# Minibinder design review: a COQ10 START domain protein

The surface covered by the 94-residue binder had two parts: a helical face with hydrophobic side chains flanked by arginines, and a neighbouring sheet with an exposed edge. It belonged to a coenzyme Q-binding protein COQ10 START domain-containing protein from Pseudonocardiaceae. All structures and binding outcomes here were computed, not measured.

Target sequence: MRSYRFRSTWLVAAAPNLVFGAVVDLAGYPDWWPDVRSVRRIDDDTAELVCRATLPFELVLRLRRAVEDESAGRIRVDLSGDLEGFLAGRITDLGGTTRLEIVQEVVAHKRILRRFDRVARPVFRANHALMMGRGRRGLVAHLTNGI

Starting binder: LEEEIEEILGKKLKKYSKEVLKVFKKYGVKVPEDSDEPYYEDDSDETFDEFKENAVNDDNFEENPEIVKELEEIFREKEKEYREKVKEAKKRNQ

The predicted pose of the binder on its target:
């Protein structure tokens, strides 16, 4: 089974510490990221997220904090559950705008993803890209309208 | 019922994939080869930068909102078919 690799760049008109704080606050994700339907704390470093993008199935993920270095602008979260892999982030202060670069590499364990991976990779890629777009717009709105 | 629902979606996924690929080509979305190796655990800046060159870039979607509209139309049209077939399958299981 081949992995999926994604990269995104989010430009947010907010201070870098606000972007960092929102990204590392896993419990807050449902407040601004509509595809994140629920979050349940497992322990201090681990949460369970239930996600549903455009396609009619849910992904149940465990996210474990691995790197949270605000001064270096570095974030890493390890993923397990229906997806296995990681998400890594780099935060850069551009002066009035913060750049959040995101990379993700995941292997799918969800049965529908595994079963149809060979024929449906473009659909699953599009599904993920739409979810990331809603996340970007949600974070921008959260940090620019709620302050 | 879950297996039947998965078969319903699976039968259409090849066609959905062709439609999505047409949208990707129309707007110049590049899809690099995915890795055969497991995910990497090294968090260095060098590894991060190298990874970016080998990943599907979602930024095209924000630069071209028409991509989002066309993709959502594809999913919406197929979701209607999917809902009708799921409803019919539930009736057969009553």
């Amino acid at each position: 089974m081949r992995s999926y690799r994604f990269r995104s760049t989010w430009l947010v008109a907010a201070a870098p510490n606000l972007v960092f704080g929102a990204v590392v606050d896993l419990a807050g994700y449902p407040d601004w990221w509509p595809d994140v339907r629920s979050v349940r704390r497992i322990d201090d470093d681990t949460a369970e997220l239930v996600c549903r993008a455009t396609l009619p199935f849910e992904l149940v993920l465990r996210l474990r904090r691995a790197v949270e270095d605000e001064s270096a602008g570095r974030i890493r979260v390890d993923l397990s559950g229906d997806l296995e892999g990681f998400l890594a982030g780099r935060i850069t202060d551009l002066g009035g705008t913060t750049r959040l670069e995101i990379v993700q590499e995941v292997v799918a364990h969800k049965r529908i993803l595994r079963r149809f991976d060979r024929v449906a990779r473009p659909v699953f890629r599009a599904n993920h890209a739409l979810m990331m777009g809603r996340g970007r717009r949600g974070l921008v709105a959260h940090l620019t309208n709620g302050i | 019922l879950e297996e039947e629902i998965e078969e319903i979606l699976g039968k259409k996924l090849k066609k959905y994939s062709k439609e999505v690929l047409k949208v990707f080509k129309k707007y110049g979305v590049k899809v690099p080869e995915d890795s055969d190796e497991p995910y990497y655990e090294d968090d260095s800046d060098e590894t991060f930068d190298e990874f970016k060159e080998n990943a599907v870039n979602d930024d095209n979607f924000e630069e071209n909102p028409e991509i989002v509209k066309e993709l959502e139309e594809i999913f919406r049209e197929k979701e209607k078919e999917y809902r009708e077939k799921v409803k019919e399958a539930k009736k057969r299981n009553q």

Binder Leu13, Val20, Leu71 and Phe75 covered the helical face around target Val123, Ala126 and Leu130. Binder Phe48 and Phe51 lay on the sheet, and the following loop paired with the backbone of target Arg5 and Arg7. Each candidate was built on and compared with the reference, the best design so far, initially the starting binder.

## 1. Serine 35 to glutamate

For predicted binding, changing loop serine 35 to glutamate was inconsequential. Serine had hydrogen-bonded to target Arg5; glutamate bonded to that residue's backbone and formed salt bridges with target Arg121 and Arg125. The binder's first helix lost some packing on target Pro122 and Ala126, possibly offsetting the gain. The substitution was dropped.

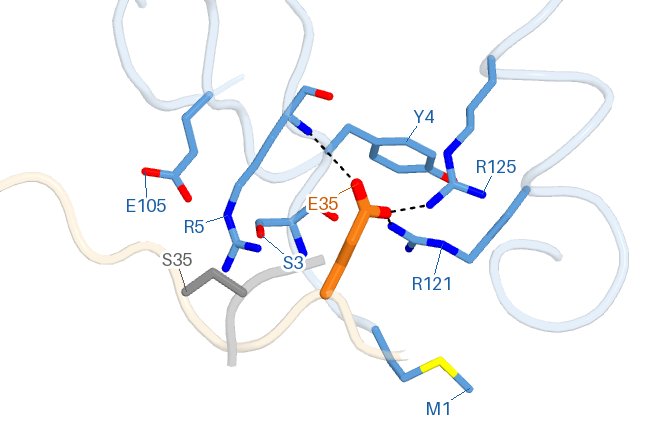
Serine 35 to glutamate near target Arg5, Arg121 and Arg125, with the old side chain gray, the new one orange and target residues blue. Dashes in these pictures mark polar contacts in a single prediction; the discussion ignores those that don't recur across predictions.

## 2. Tyrosine 40 to methionine

With loop tyrosine 40 changed to methionine, the binder was expected to bind much like the reference. Methionine kept the contact with target Phe86 and added Ala88, suggesting that a flexible hydrophobic chain could stand in for the ring. The reference stayed.

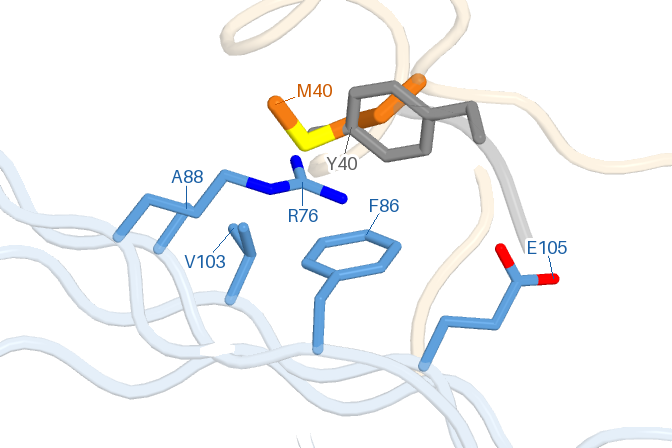
Tyrosine 40 to methionine near target Phe86 and Ala88.

## 3. Glutamate 41 to serine, alanine 55 to valine

Modelling glutamate 41 to serine with alanine 55 to valine, both in loops, gave essentially unaltered binding. Glutamate had grazed target Arg76, whereas serine bonded to it through its own backbone. Alanine had touched target Arg5, Phe6 and Arg7, but the branched valine met only Arg5. Neither was kept.

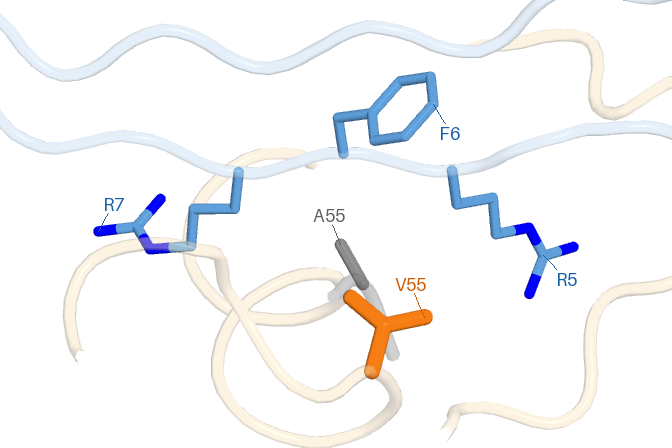
Alanine 55 to valine beside target Arg5, Phe6 and Arg7.

## 4. Aspartate 36 to glutamate, phenylalanine 48 to valine

Aspartate 36 to glutamate with phenylalanine 48 to valine made little difference to computed binding. The longer glutamate rested against target Arg2, which aspartate had only brushed. In the second helix, valine gave up the ring's packing on target Ala88 to Arg90, Glu101 and Val103. The contacts did not explain why this cost so little. The reference stood.

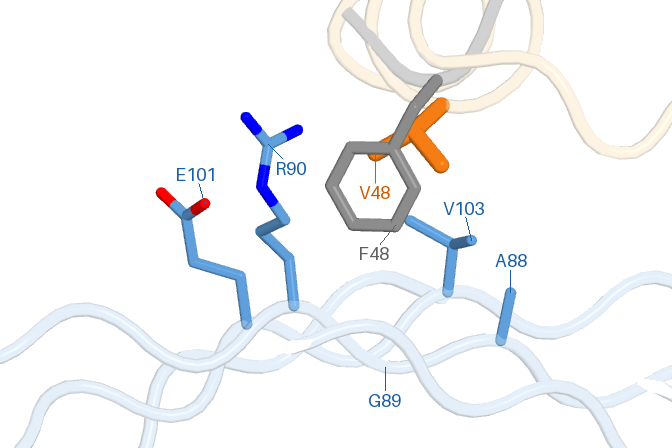
Phenylalanine 48 to valine near target Ala88, Arg90 and Val103.

## 5. Phenylalanine 51 to lysine

Carrying phenylalanine 51 to lysine in its second helix, the binder was predicted to match the reference. Lysine still lay on target Phe86 and Val103, but lost Arg5, Gln104 and Glu105 and brought a like charge near Arg76. A new salt bridge from binder Glu37 to target Arg5 may have compensated. Phenylalanine was retained.

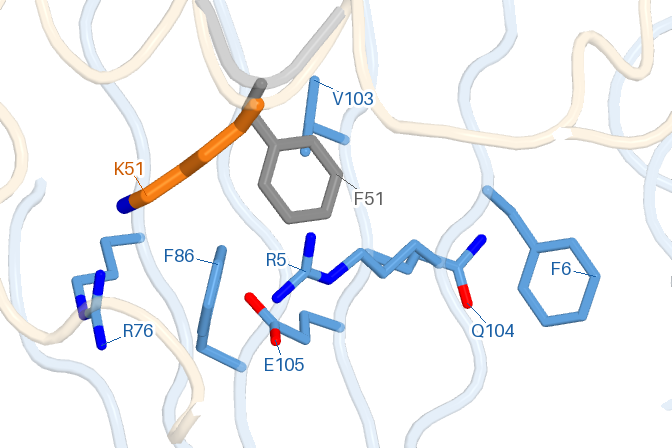
Phenylalanine 51 to lysine near target Arg76, Phe86 and Val103.

## 6. Glycine 10 to isoleucine, phenylalanine 48 to tyrosine

The prediction for glycine 10 to isoleucine with phenylalanine 48 to tyrosine was unchanged binding. In the first helix, isoleucine reached target Ile112 and Phe116 where glycine had offered little, but binder Glu6 and Leu13 respectively lost those partners. Tyrosine hydrogen-bonded to the backbone of target Glu101 while covering less of the sheet. Both looked like trades, and neither was adopted.

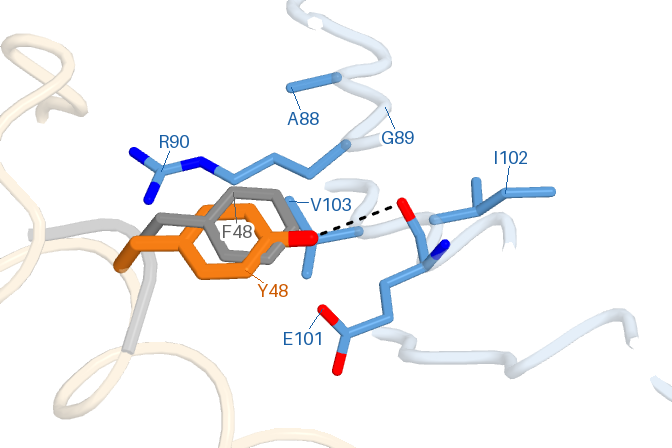
Phenylalanine 48 to tyrosine near target Arg90, Glu101 and Val103.

## 7. Glutamate 6 to arginine, phenylalanine 24 to tyrosine

For modelled binding, glutamate 6 to arginine with phenylalanine 24 to tyrosine, both in the first helix, was immaterial. Arginine removed the salt bridges to target Arg111 and Arg115 and put a positive charge beside Arg111. Tyrosine preserved the contact with target Ala126. Those salt bridges perhaps contributed little. The pair was set aside.

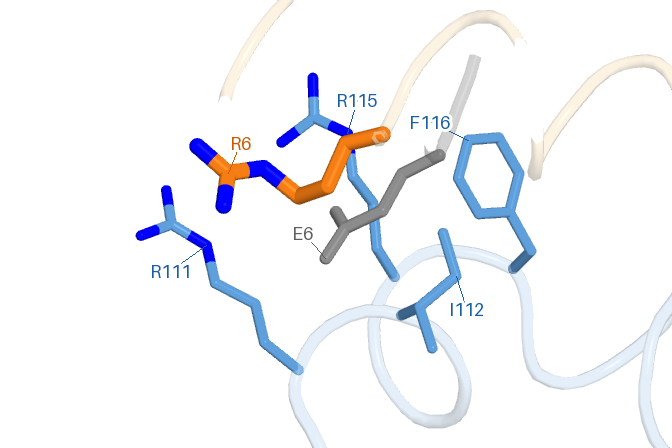
Glutamate 6 to arginine near target Arg111 and Arg115.

## 8. Glutamate 3 to aspartate, phenylalanine 51 to tyrosine

With glutamate 3 to aspartate and phenylalanine 51 to tyrosine, expected binding stayed level with the reference. Early in the first helix, aspartate turned a marginal contact with target Arg111 into a salt bridge. Tyrosine kept most of the ring's packing and hydrogen-bonded to target Glu105, while some loop contacts disappeared elsewhere. Neither went forward.

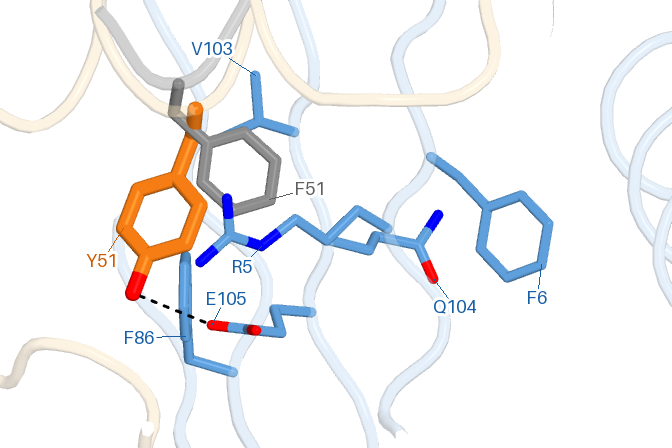
Phenylalanine 51 to tyrosine near target Phe86, Val103 and Glu105.

## 9. Asparagine 57 to phenylalanine, glutamate 62 to valine

Modelling the loop substitutions asparagine 57 to phenylalanine and glutamate 62 to valine gave improved binding. Asparagine had rested on target Arg7. Phenylalanine packed against target Phe6 and Arg125, and its backbone paired with Arg5 and Arg7, as binder Val56 had at the start. Valine 62 exchanged salt bridges to target Arg136 and Arg137 for packing on Ala129 and Gly133, whose small size leaves room for a nonpolar neighbour.

Better hydrophobic burial between strand and helix was a plausible cause, though neither substitution was tested alone. This candidate became the reference.

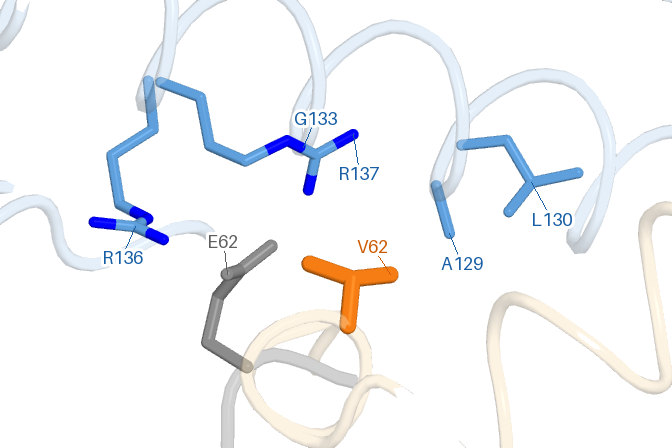
Glutamate 62 to valine near target Ala129, Gly133, Arg136 and Arg137.

## 10. Lysine 78 to phenylalanine

For predicted binding, lysine 78 to phenylalanine in the third helix was beneficial. Lysine had made no lasting target contact, whereas the ring settled on target Leu55 and Pro56. It probably extended the hydrophobic patch formed by binder Phe75 and Tyr82, a helical turn to either side. The gain came despite lost salt bridges from binder Glu53 and Glu72. The substitution joined the reference.

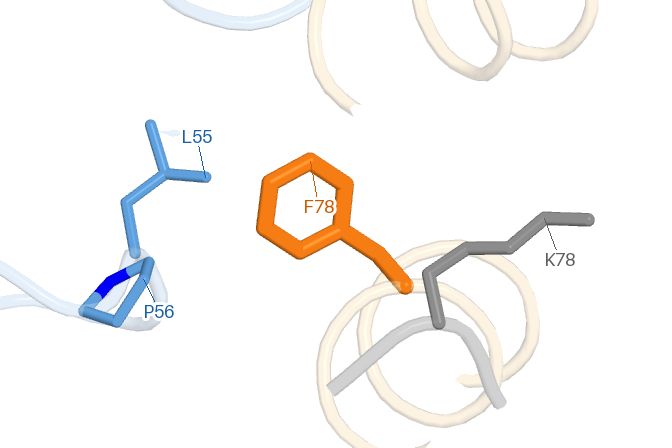
Lysine 78 to phenylalanine beside target Leu55 and Pro56.

## 11. Glutamate 53 to arginine, leucine 71 to arginine

Carrying glutamate 53 to arginine and leucine 71 to arginine, the binder was predicted to be far weaker than the reference. Position 53, in the second helix, lost only a faint contact with target Arg7. In the third helix, leucine had packed against target Ala126 and Leu130, which arginine scarcely touched, and binder Phe24 also lost Ala126. A charge at this nonpolar site was the likelier cause, although the substitutions were not separated. Both were rejected.

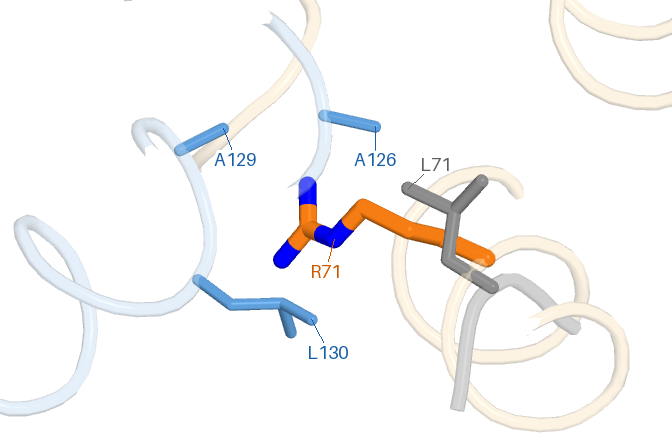
Leucine 71 to arginine near target Ala126, Ala129 and Leu130.

## 12. Serine 44 to phenylalanine

The computed result for loop serine 44 to phenylalanine was unaltered binding. A backbone hydrogen bond to target Arg90 gave way to packing on Arg74, Ile75 and Arg90. Binder Lys52 lost its salt bridge to target Glu101, so gains and losses may have cancelled. Serine stayed.

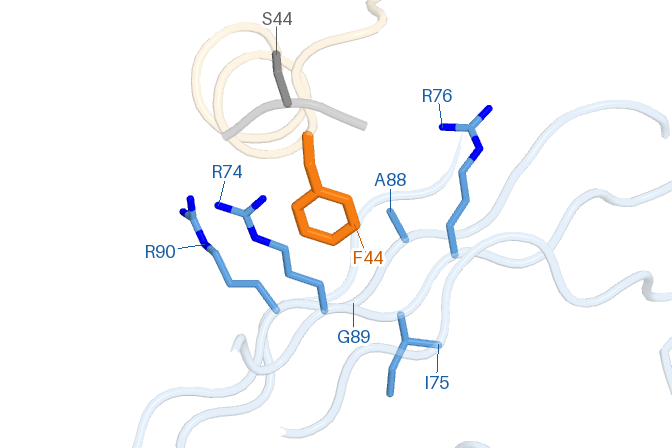
Serine 44 to phenylalanine near target Arg74, Ile75 and Arg90.

## 13. Aspartate 59 to asparagine

Changing loop aspartate 59 to asparagine had no appreciable effect on predicted binding. The amide kept the backbone pairing with target Arg7, the hydrogen bond to Ser8 and the packing on Ala129, and added a bond to His128. The negative charge seemed dispensable, but the reference was retained.

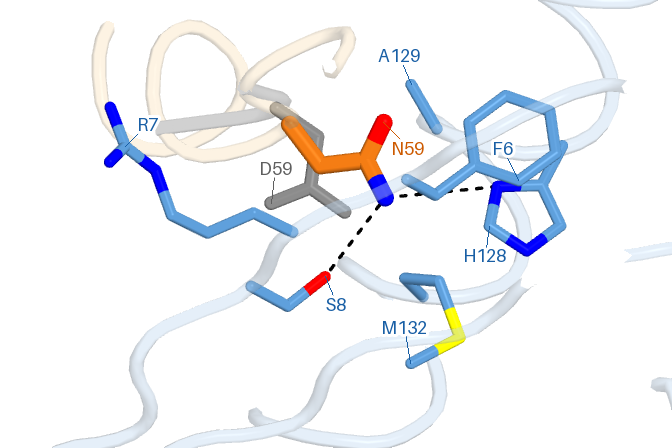
Aspartate 59 to asparagine near target Arg7, Ser8 and His128.

## 14. Asparagine 54 to glycine, glutamate 77 to lysine

With asparagine 54 to glycine and glutamate 77 to lysine, the binder was expected to bind no differently from the reference. Glycine removed a glancing loop contact with target Arg5, and position 77 in the third helix engaged the target in neither form. Both appeared peripheral, and neither was kept.

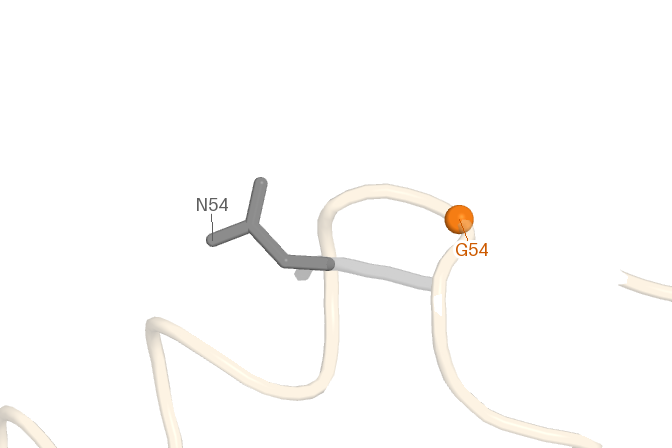
Asparagine 54 to glycine, with the old binder laid onto the new pose and no target residue close enough to draw.

## 15. Serine 44 to phenylalanine, glutamate 73 to arginine

Modelling serine 44 to phenylalanine with glutamate 73 to arginine left binding about the same. The ring again replaced a backbone hydrogen bond with packing around target Arg74 and Arg90, and binder Lys52 again lost its salt bridge. Position 73 in the third helix had no stable target partner before or after. The reference held.

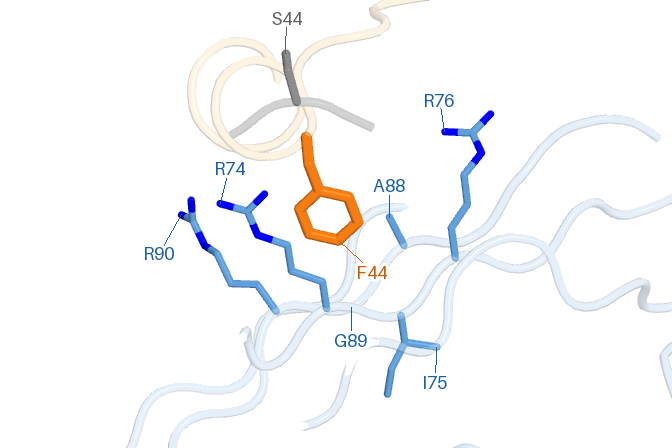
Serine 44 to phenylalanine near target Arg74, Ile75, Gly89 and Arg90.

## The resulting design and what the target favored

Candidate 10 was the best overall, carrying asparagine 57 to phenylalanine, glutamate 62 to valine and lysine 78 to phenylalanine. Its predicted binding was far better than the starting binder's, and its interface was modelled with confidence.

Final binder: LEEEIEEILGKKLKKYSKEVLKVFKKYGVKVPEDSDEPYYEDDSDETFDEFKENAVFDDNFVENPEIVKELEEIFREFEKEYREKVKEAKKRNQ

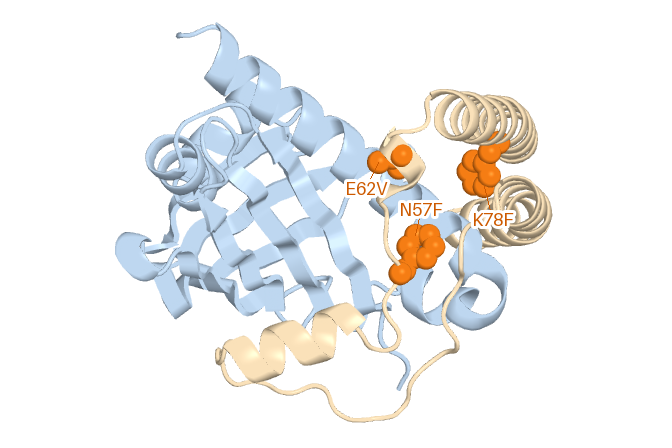
The final complex, with the target pale blue, the binder pale orange and side chains that differ from the start as orange spheres.

The predictions favored hydrophobic coverage of the target's helical face and adjoining loop. Binder Leu13, Val20, Leu71 and Phe75 formed the core contacts, and an aromatic ring at binder position 78, against target Leu55 and Pro56, was the only gain traced to a single substitution. At the sheet edge, they favored binder Phe57 and Val62 together, in a loop whose backbone paired with target Arg5 and Arg7.

Binder positions 40, 44, 48 and 51 tolerated varied side chains over the sheet. Extra salt bridges to the target's arginines did not by themselves improve predicted binding. The main thing to avoid, inferred from a paired substitution, was charge at binder position 71, where target Ala126 and Leu130 appeared to need a nonpolar partner.